# Side-chain variants of a minibinder against a single-stranded DNA-binding protein

The target was a single-stranded DNA-binding protein from Bacilli, a member of the family that coats exposed DNA during replication and repair. The site lay mostly on its β-strands, where aliphatic and aromatic side chains sat among charged and polar ones.

Target sequence: MNQVGIVGRLTKDPAMRVMNEGRIHTSFIVAVSRNYKNQKGDVETDFVLCSTWGRPAHNVSKYCTKGSLVAVTGRLHSRHYDKEDGTRVYVTEVVGDQIRFLDKRKGKEESAHKQPEPESEADFDFQPPGTDGVNV

Starting binder, a helical design of 75 residues: SLRDMNYAFIYLQFWTIAESLKDGSLAEARRLMEELVRDNVRDGDSELVRDALRVMARKYPRFAGIFRDLDRRVQ

This is the structural model for those sequences.
């Protein structure tokens, strides 16, 4: 079983890429505050790397900016990369299956949405990278 | 640290492009890698981008020429 859900705010505007044949990928970082205080009396924040593909990726880019409140459900993917000195760094990413936008209003999107969405773009190229064990 | 998180954010974007295009055209890979570099240099992350390009060049020999060219262009 590999399922995760988080709620938090974007730390920066999401980064969307449109690959050939219309495959859409969006990366973002979600700040999740803990629900308890540490020994100093402070509430710590967890920063969670997230990404998603396809229609959710388009929608995150369209409706979210820095500070947007979202709920992400998806799966954990563990990756790693090696620094120049040979040190291995492990990174865990949430690959989102569904993203819910929890802010009531986003001015970015309400000003310009009378046209049909480009459904073909989202429908044709929704395929994530398909392998575990790919190194970061 | 925030710097480490920003580096991982940039690195994973390079990784996603490289894996998505491991059997694709070099021209397409170059276009997307150039776009990623431009966006992050414009955002003030030039040193993080250069660090990622050097790691990516070692990791993906097929794209190493692209990564080295881009590393030379970043100021």
């Amino acid at each position: 079983m590999n399922q995760v859900g988080i709620v938090g705010r974007l730390t920066k505007d999401p980064a969307m890429r449109v690959m050939n044949e219309g495959r859409i990928h969006t990366s973002f970082i979600v700040a999740v505050s803990r629900n308890y205080k540490n020994q100093k009396g402070d509430v710590e924040t967890d920063f969670v790397l997230c990404s998603t593909w396809g229609r959710p990726a388009h929608n995150v880019s369209k409706y979210c900016t820095k500070g947007s409140l979202v709920a992400v459900t998806g799966r954990l993917h563990s990756r790693h990369y090696d620094k120049e000195d040979g040190t291995r760094v492990y990174v865990t990413e949430v690959v989102g299956d569904q993203i819910r936008f929890l802010d009531k209003r986003k001015g970015k999107e309400e000003s310009a949405h009378k046209q049909p969405e480009p459904e073909s773009e989202a429908d044709f190229d929704f395929q994530p990278p398909g392998t575990d064990g790919v190194n970061v | 640290s925030l710097r480490d998180m920003n580096y991982a954010f940039i690195y994973l974007q390079f990784w996603t492009i490289a894996e998505s295009l491991k059997d694709g055209s070099l021209a397409e890979a170059r276009r997307l890698m150039e776009e990623l570099v431009r966006d992050n240099v414009r955002d003030g992350d030039s040193e993080l981008v250069r660090d990622a390009l050097r790691v990516m060049a070692r990791k993906y020999p097929r794209f190493a020429g692209i990564f080295r060219d881009l590393d030379r262009r970043v100021q």

All structures were computed, so every effect on binding is a prediction rather than a measurement.

In the starting model, binder helix 1 lay across the strands, touching target Ile29, Phe47, Leu49, Tyr81 and Val91, among others. Helix 2 met target Arg17, Met19 and Asn20. Each variant was made from the running best and compared with it. Below, residues belong to the binder unless assigned to the target.

## Phenylalanine in place of Leu36

Phenylalanine at position 36, in helix 2, lowered predicted affinity. Both side chains rested against target Arg17, so the ring added bulk without finding a new partner and may have fitted the space less well.

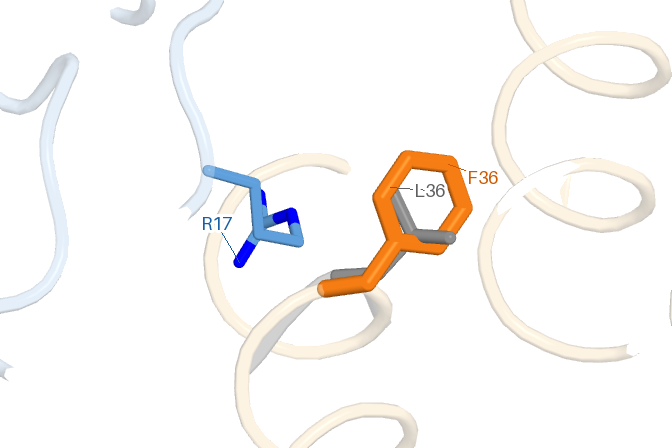
Phenylalanine in place of Leu36 beside target Arg17, with the old side chain gray, the new one orange and the target residue blue. Dashes in these pictures mark polar contacts in a single prediction; the text counts only contacts that most of the models share.

## Glutamate in place of Asn6, and arginine in place of Glu28, Glu35 and Lys59

With these four mutations, spread over three helices, the modelled interaction got weaker. Glu6 gained a salt bridge to target Lys12, Arg28 hydrogen-bonded to the backbone of target Val18 instead of to target Asn20, and Arg59 only grazed target His80. Positions 35 and 39 both lost their salt bridges to target Arg17, a plausible cause that this combination did not isolate.

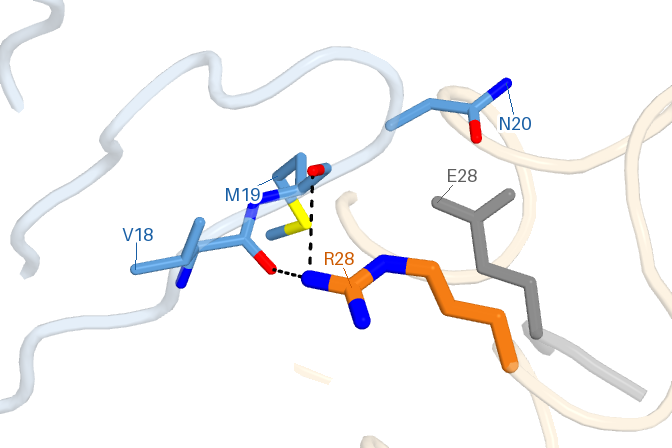
Arginine in place of Glu28, with target Val18, Met19 and Asn20.

## Leucine in place of Gln13

Predicted affinity was far lower with leucine at position 13 of helix 1. Glutamine had lain against target Ser27, whereas the variant could not be placed reliably on the target. Leucine's side chain cannot form hydrogen bonds, which may suit this polar spot poorly.

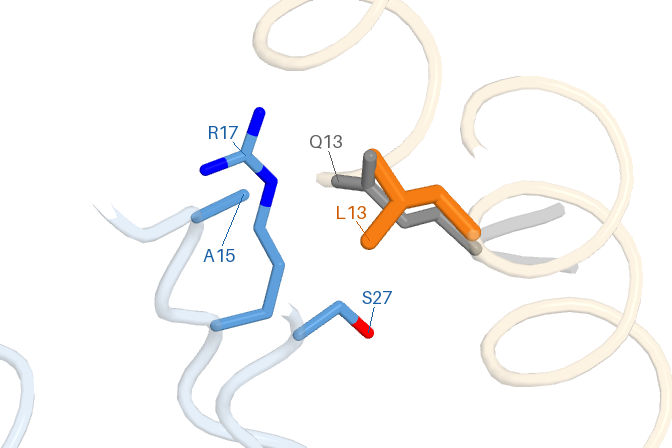
Leucine in place of Gln13, with target Ala15, Arg17 and Ser27.

## Methionine in place of Tyr11

Methionine at position 11, also in helix 1, raised predicted affinity, and this variant replaced the starting design as the running best. Like tyrosine, it leaned on target Tyr81. A flexible chain might settle more easily against that ring, but the contacts did not explain the gain.

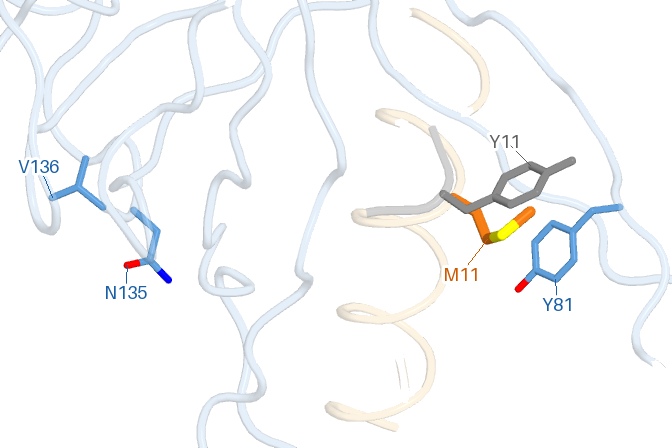
Methionine in place of Tyr11, with target Tyr81, Asn135 and Val136.

## Valine in place of Leu36

The modelled interaction became much stronger with valine at position 36, and the mutation was carried forward. Valine kept the contact with target Arg17 while packing shifted elsewhere: Leu2 reached target Phe47, for example, and Gln13 no longer lay against target Ser27. Together with the phenylalanine result, this suggested that a smaller side chain here let the helices seat better.

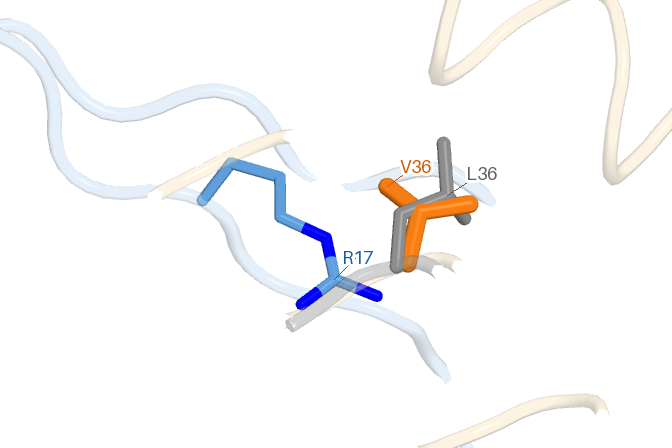
Valine in place of Leu36, with target Arg17.

## Lysine in place of Glu35

Reversing the charge at position 35 with lysine lowered predicted affinity sharply. Glutamate had formed a salt bridge from helix 2 to target Arg17, and lysine put a positive charge beside it instead. Repulsion probably contributed, although other contacts also disappeared, including a salt bridge from Arg58 to target Glu84.

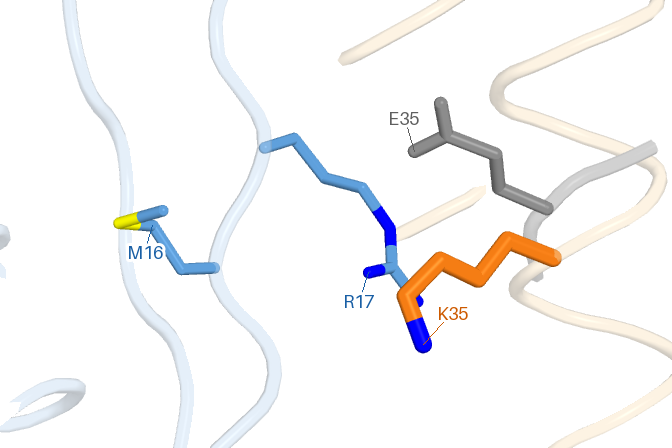
Lysine in place of Glu35, with target Met16 and Arg17.

## Glutamine in place of Asp39

Glutamine at position 39, one turn further along helix 2, weakened the modelled interaction. The salt bridge to target Arg17 became a hydrogen bond, and Val36 lost touch with that arginine. A neutral partner apparently could not substitute for an acid.

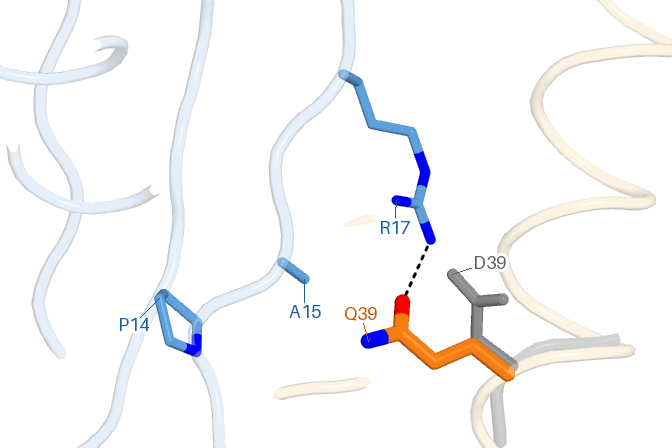
Glutamine in place of Asp39, with target Pro14, Ala15 and Arg17.

## Tyrosine in place of Leu12

With tyrosine at position 12, midway along helix 1, predicted affinity was much lower. The ring retained leucine's contacts with target Leu49 and Glu93 and also touched target Arg79, while Ser20 parted from target Met19. The extra bulk may have displaced the helix, and new hydrogen bonds from Arg31 to target Val18 and Asn20 did not compensate.

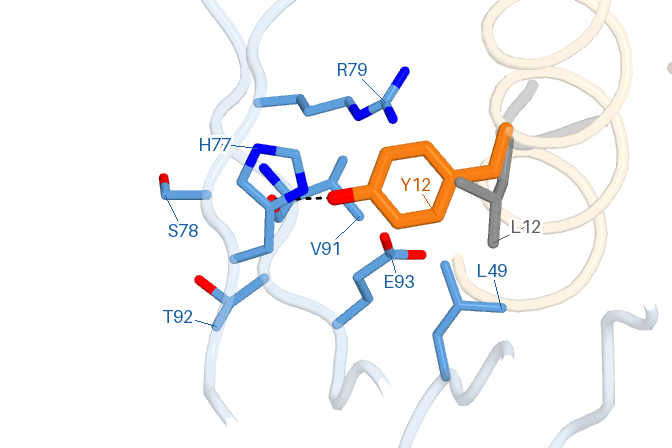
Tyrosine in place of Leu12, among target residues including Leu49, Arg79 and Glu93.

## Leucine in place of Phe9, asparagine of Gln13, glutamate of Trp15 and phenylalanine of Leu21

These four helix 1 mutations strengthened the modelled interaction, and all entered the running best. Leu9 covered less of the target than phenylalanine had, but still touched target Ser27, Ile29 and Leu49. Asn13 kept glutamine's hydrogen bond to target Arg17 and added one to target Ser27.

Where tryptophan had rested on target Arg79, Glu15 formed a salt bridge and also touched target Tyr81. Phe21 reached target Met19 and Asn20, whereas leucine had made no lasting contact. Both polar pairing and added packing could have helped, so no single mutation earned the credit.

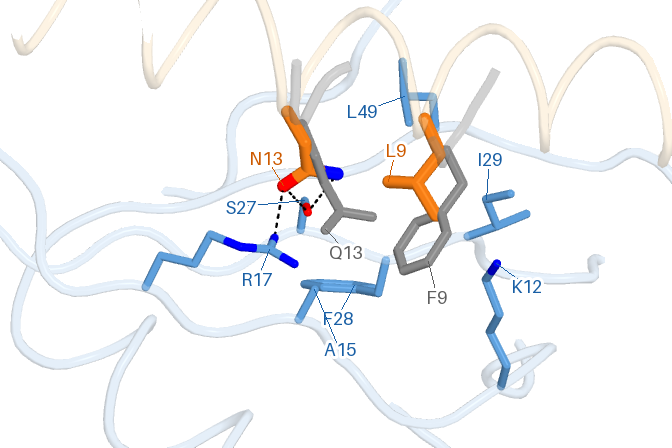
Leucine in place of Phe9 and asparagine in place of Gln13, with target residues including Arg17, Ser27, Ile29 and Leu49.

## Tyrosine in place of Ala8, phenylalanine of Glu15, asparagine of Ile17 and leucine of Gly24

Predicted affinity fell steeply with this set, and no dependable bound arrangement emerged. Ala8 had sat against target Tyr81 and Val91, Glu15 had paired with target Arg79, and Ile17 had touched target Met19. Gly24, in a loop, had only brushed target Asn20. Crowding at position 8 or lost hydrophobic contact at 17 were plausible causes, neither tested alone.

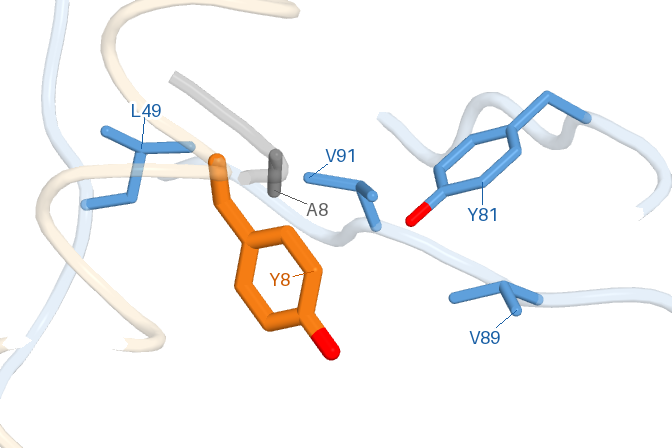
Tyrosine in place of Ala8, with target Leu49, Tyr81, Val89 and Val91.

## Aspartate in place of Met11, methionine of Thr16 and Leu32, and serine of Phe21

This combination gave a weaker modelled interaction. Asp11 stayed against target Tyr81 and gained a salt bridge to target Arg79, while Met16 kept threonine's contacts with target Met19, His25 and Trp53. However, Ser21 and Ile17 lost contact with target Met19, and Met32 scarcely reached target Arg17, on which leucine had rested. The lost packing may have outweighed the new charge pair.

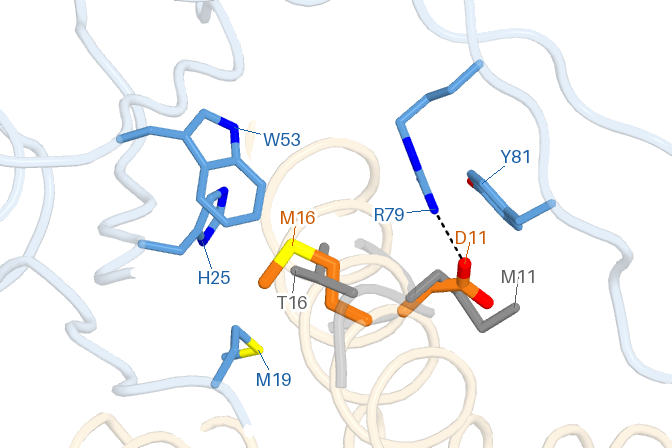
Methionine in place of Thr16 and aspartate in place of Met11, with target Met19, His25, Trp53, Arg79 and Tyr81.

## Aspartate in place of Glu15

Shortening Glu15 to aspartate left predicted affinity about the same, and the running best stood. The salt bridge to target Arg79 survived, and an added hydrogen bond to target Tyr81 brought no evident benefit.

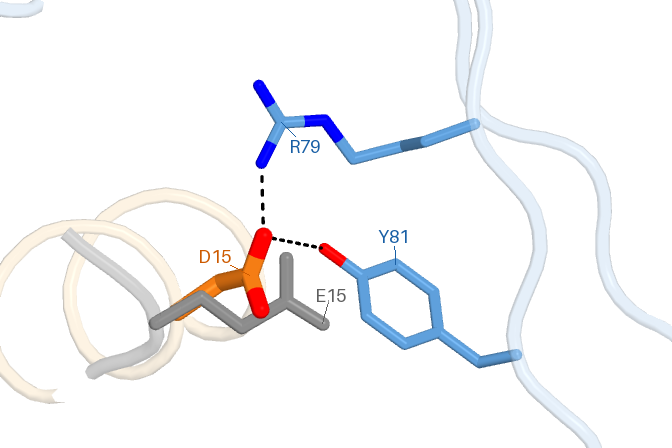
Aspartate in place of Glu15, with target Arg79 and Tyr81.

## Asparagine in place of Asp51

The modelled interaction was essentially unchanged by asparagine at position 51 in helix 3, so aspartate stayed. The amide kept the hydrogen bond to the backbone of target Glu84 and removed a negative charge close to that acid. Any repulsion beside this target loop had presumably cost little.

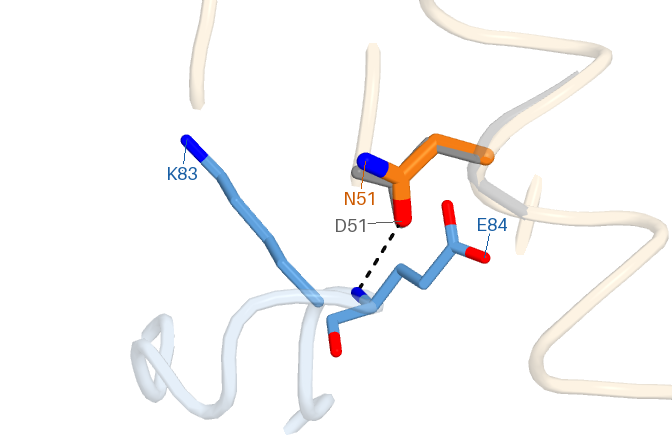
Asparagine in place of Asp51, with target Lys83 and Glu84.

## Valine in place of Asn6

Valine at position 6 of helix 1 made little difference to predicted affinity and was not retained. Asparagine had only skimmed target Lys12 and Ile29, and valine skimmed just the latter, consistent with a peripheral position.

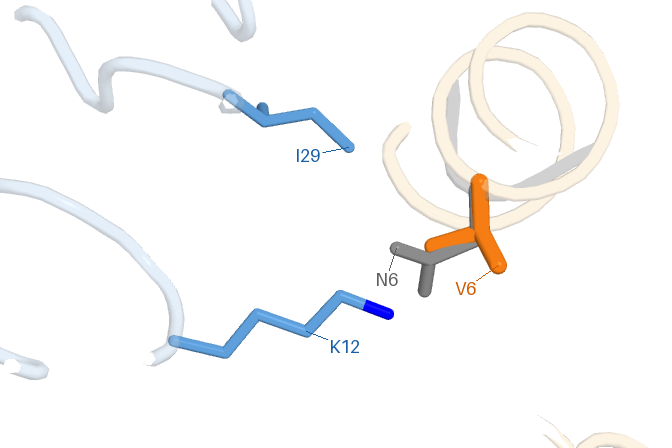
Valine in place of Asn6, with target Lys12 and Ile29.

## Phenylalanine in place of Tyr7

Predicted affinity held steady with phenylalanine at position 7, and the running best kept tyrosine. Lacking the hydroxyl, the ring gave up a hydrogen bond to the backbone of target Asp82 and shifted from target Lys83 to target Tyr81. The two arrangements appeared to be of similar value.

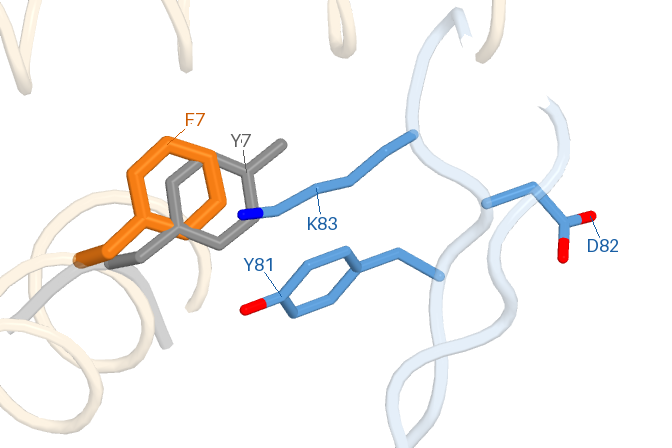
Phenylalanine in place of Tyr7, with target Tyr81, Asp82 and Lys83.

## Glutamine in place of Val55

Glutamine at position 55 of helix 3 gave a comparable modelled interaction and was not adopted. Valine had lain against target Lys83 and Glu84. The longer, polar side chain instead touched target Tyr81 and hydrogen-bonded to the backbone of target Asp82, seemingly an even exchange.

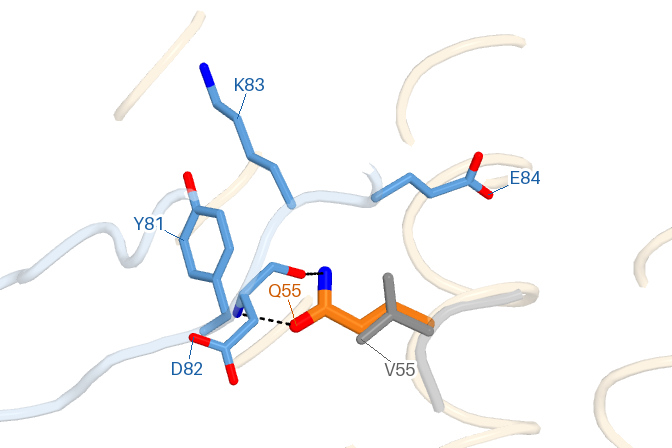
Glutamine in place of Val55, with target Tyr81, Asp82, Lys83 and Glu84.

## Lysine in place of Glu15

With lysine at position 15, predicted affinity stayed about level, and glutamate was retained. Lysine traded the salt bridge with target Arg79 for a hydrogen bond to the backbone of target His80. Meanwhile, Glu19 formed a salt bridge and Thr16 a hydrogen bond to target Arg79. These neighbours may explain why charge reversal was tolerated here, unlike at position 35.

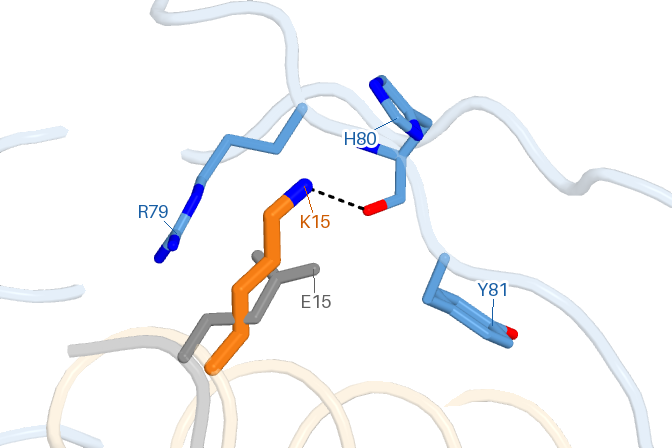
Lysine in place of Glu15, with target Arg79, His80 and Tyr81.

## Glutamine in place of Asn13

Returning position 13 to glutamine hardly altered the modelled interaction, so asparagine remained. The hydrogen bond to target Ser27 persisted, while that to target Arg17 was lost. Either amide seemed adequate, suggesting that asparagine had contributed little to the gain when it arrived with three other mutations.

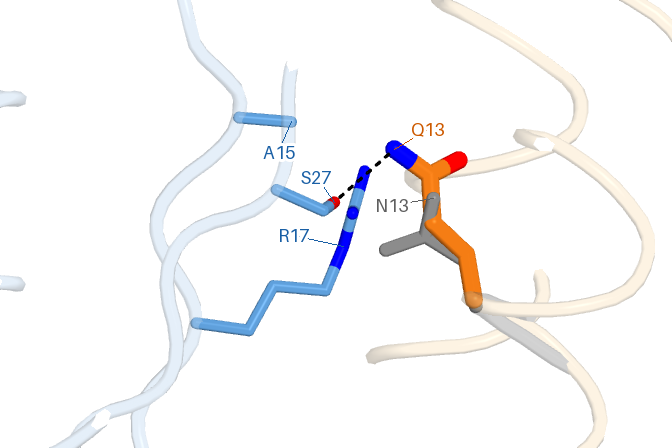
Glutamine in place of Asn13, with target Ala15, Arg17 and Ser27.

## The overall best design

The best design carried leucine in place of Phe9, methionine of Tyr11, asparagine of Gln13, glutamate of Trp15, phenylalanine of Leu21 and valine of Leu36. Its predicted affinity was far higher than that of the starting design, and its interface was modelled with confidence.

Final sequence: SLRDMNYALIMLNFETIAESFKDGSLAEARRLMEEVVRDNVRDGDSELVRDALRVMARKYPRFAGIFRDLDRRVQ

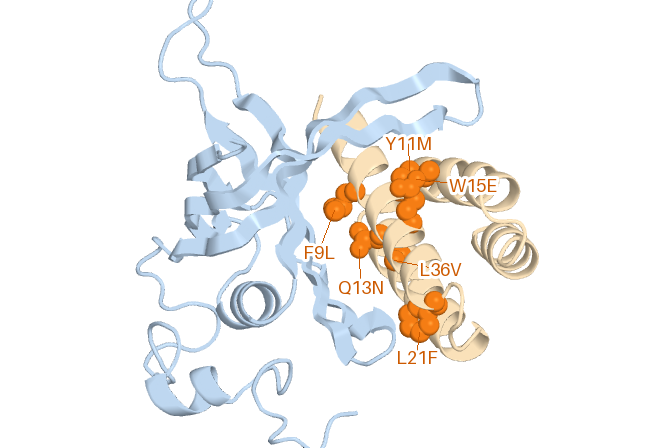
The final complex, with the target pale blue, the binder pale orange and side chains that differ from the start as orange spheres.

## What the predictions favored

The predictions favored a first helix presenting modest hydrophobic side chains to the strands. Met5, Ala8, Leu9 and Leu12 together covered target Ile29, Phe47, Leu49 and Val91, and methionine outperformed tyrosine at position 11 against target Tyr81. Position 13 suited an amide able to hydrogen-bond to target Ser27. Thr16, Ile17 and Phe21 gathered around target Met19, although their individual contributions were not isolated.

On helix 2, the favored arrangement centred on target Arg17, with acids at positions 35 and 39 and a compact valine at 36. Positions 6, 7, 15, 51 and 55 tolerated the single mutations tried.

The changes to avoid, by these predictions, were a positive charge at 35, loss of the acid at 39, a hydrophobic side chain at 13, and aromatic bulk at 12, 36 and possibly 8.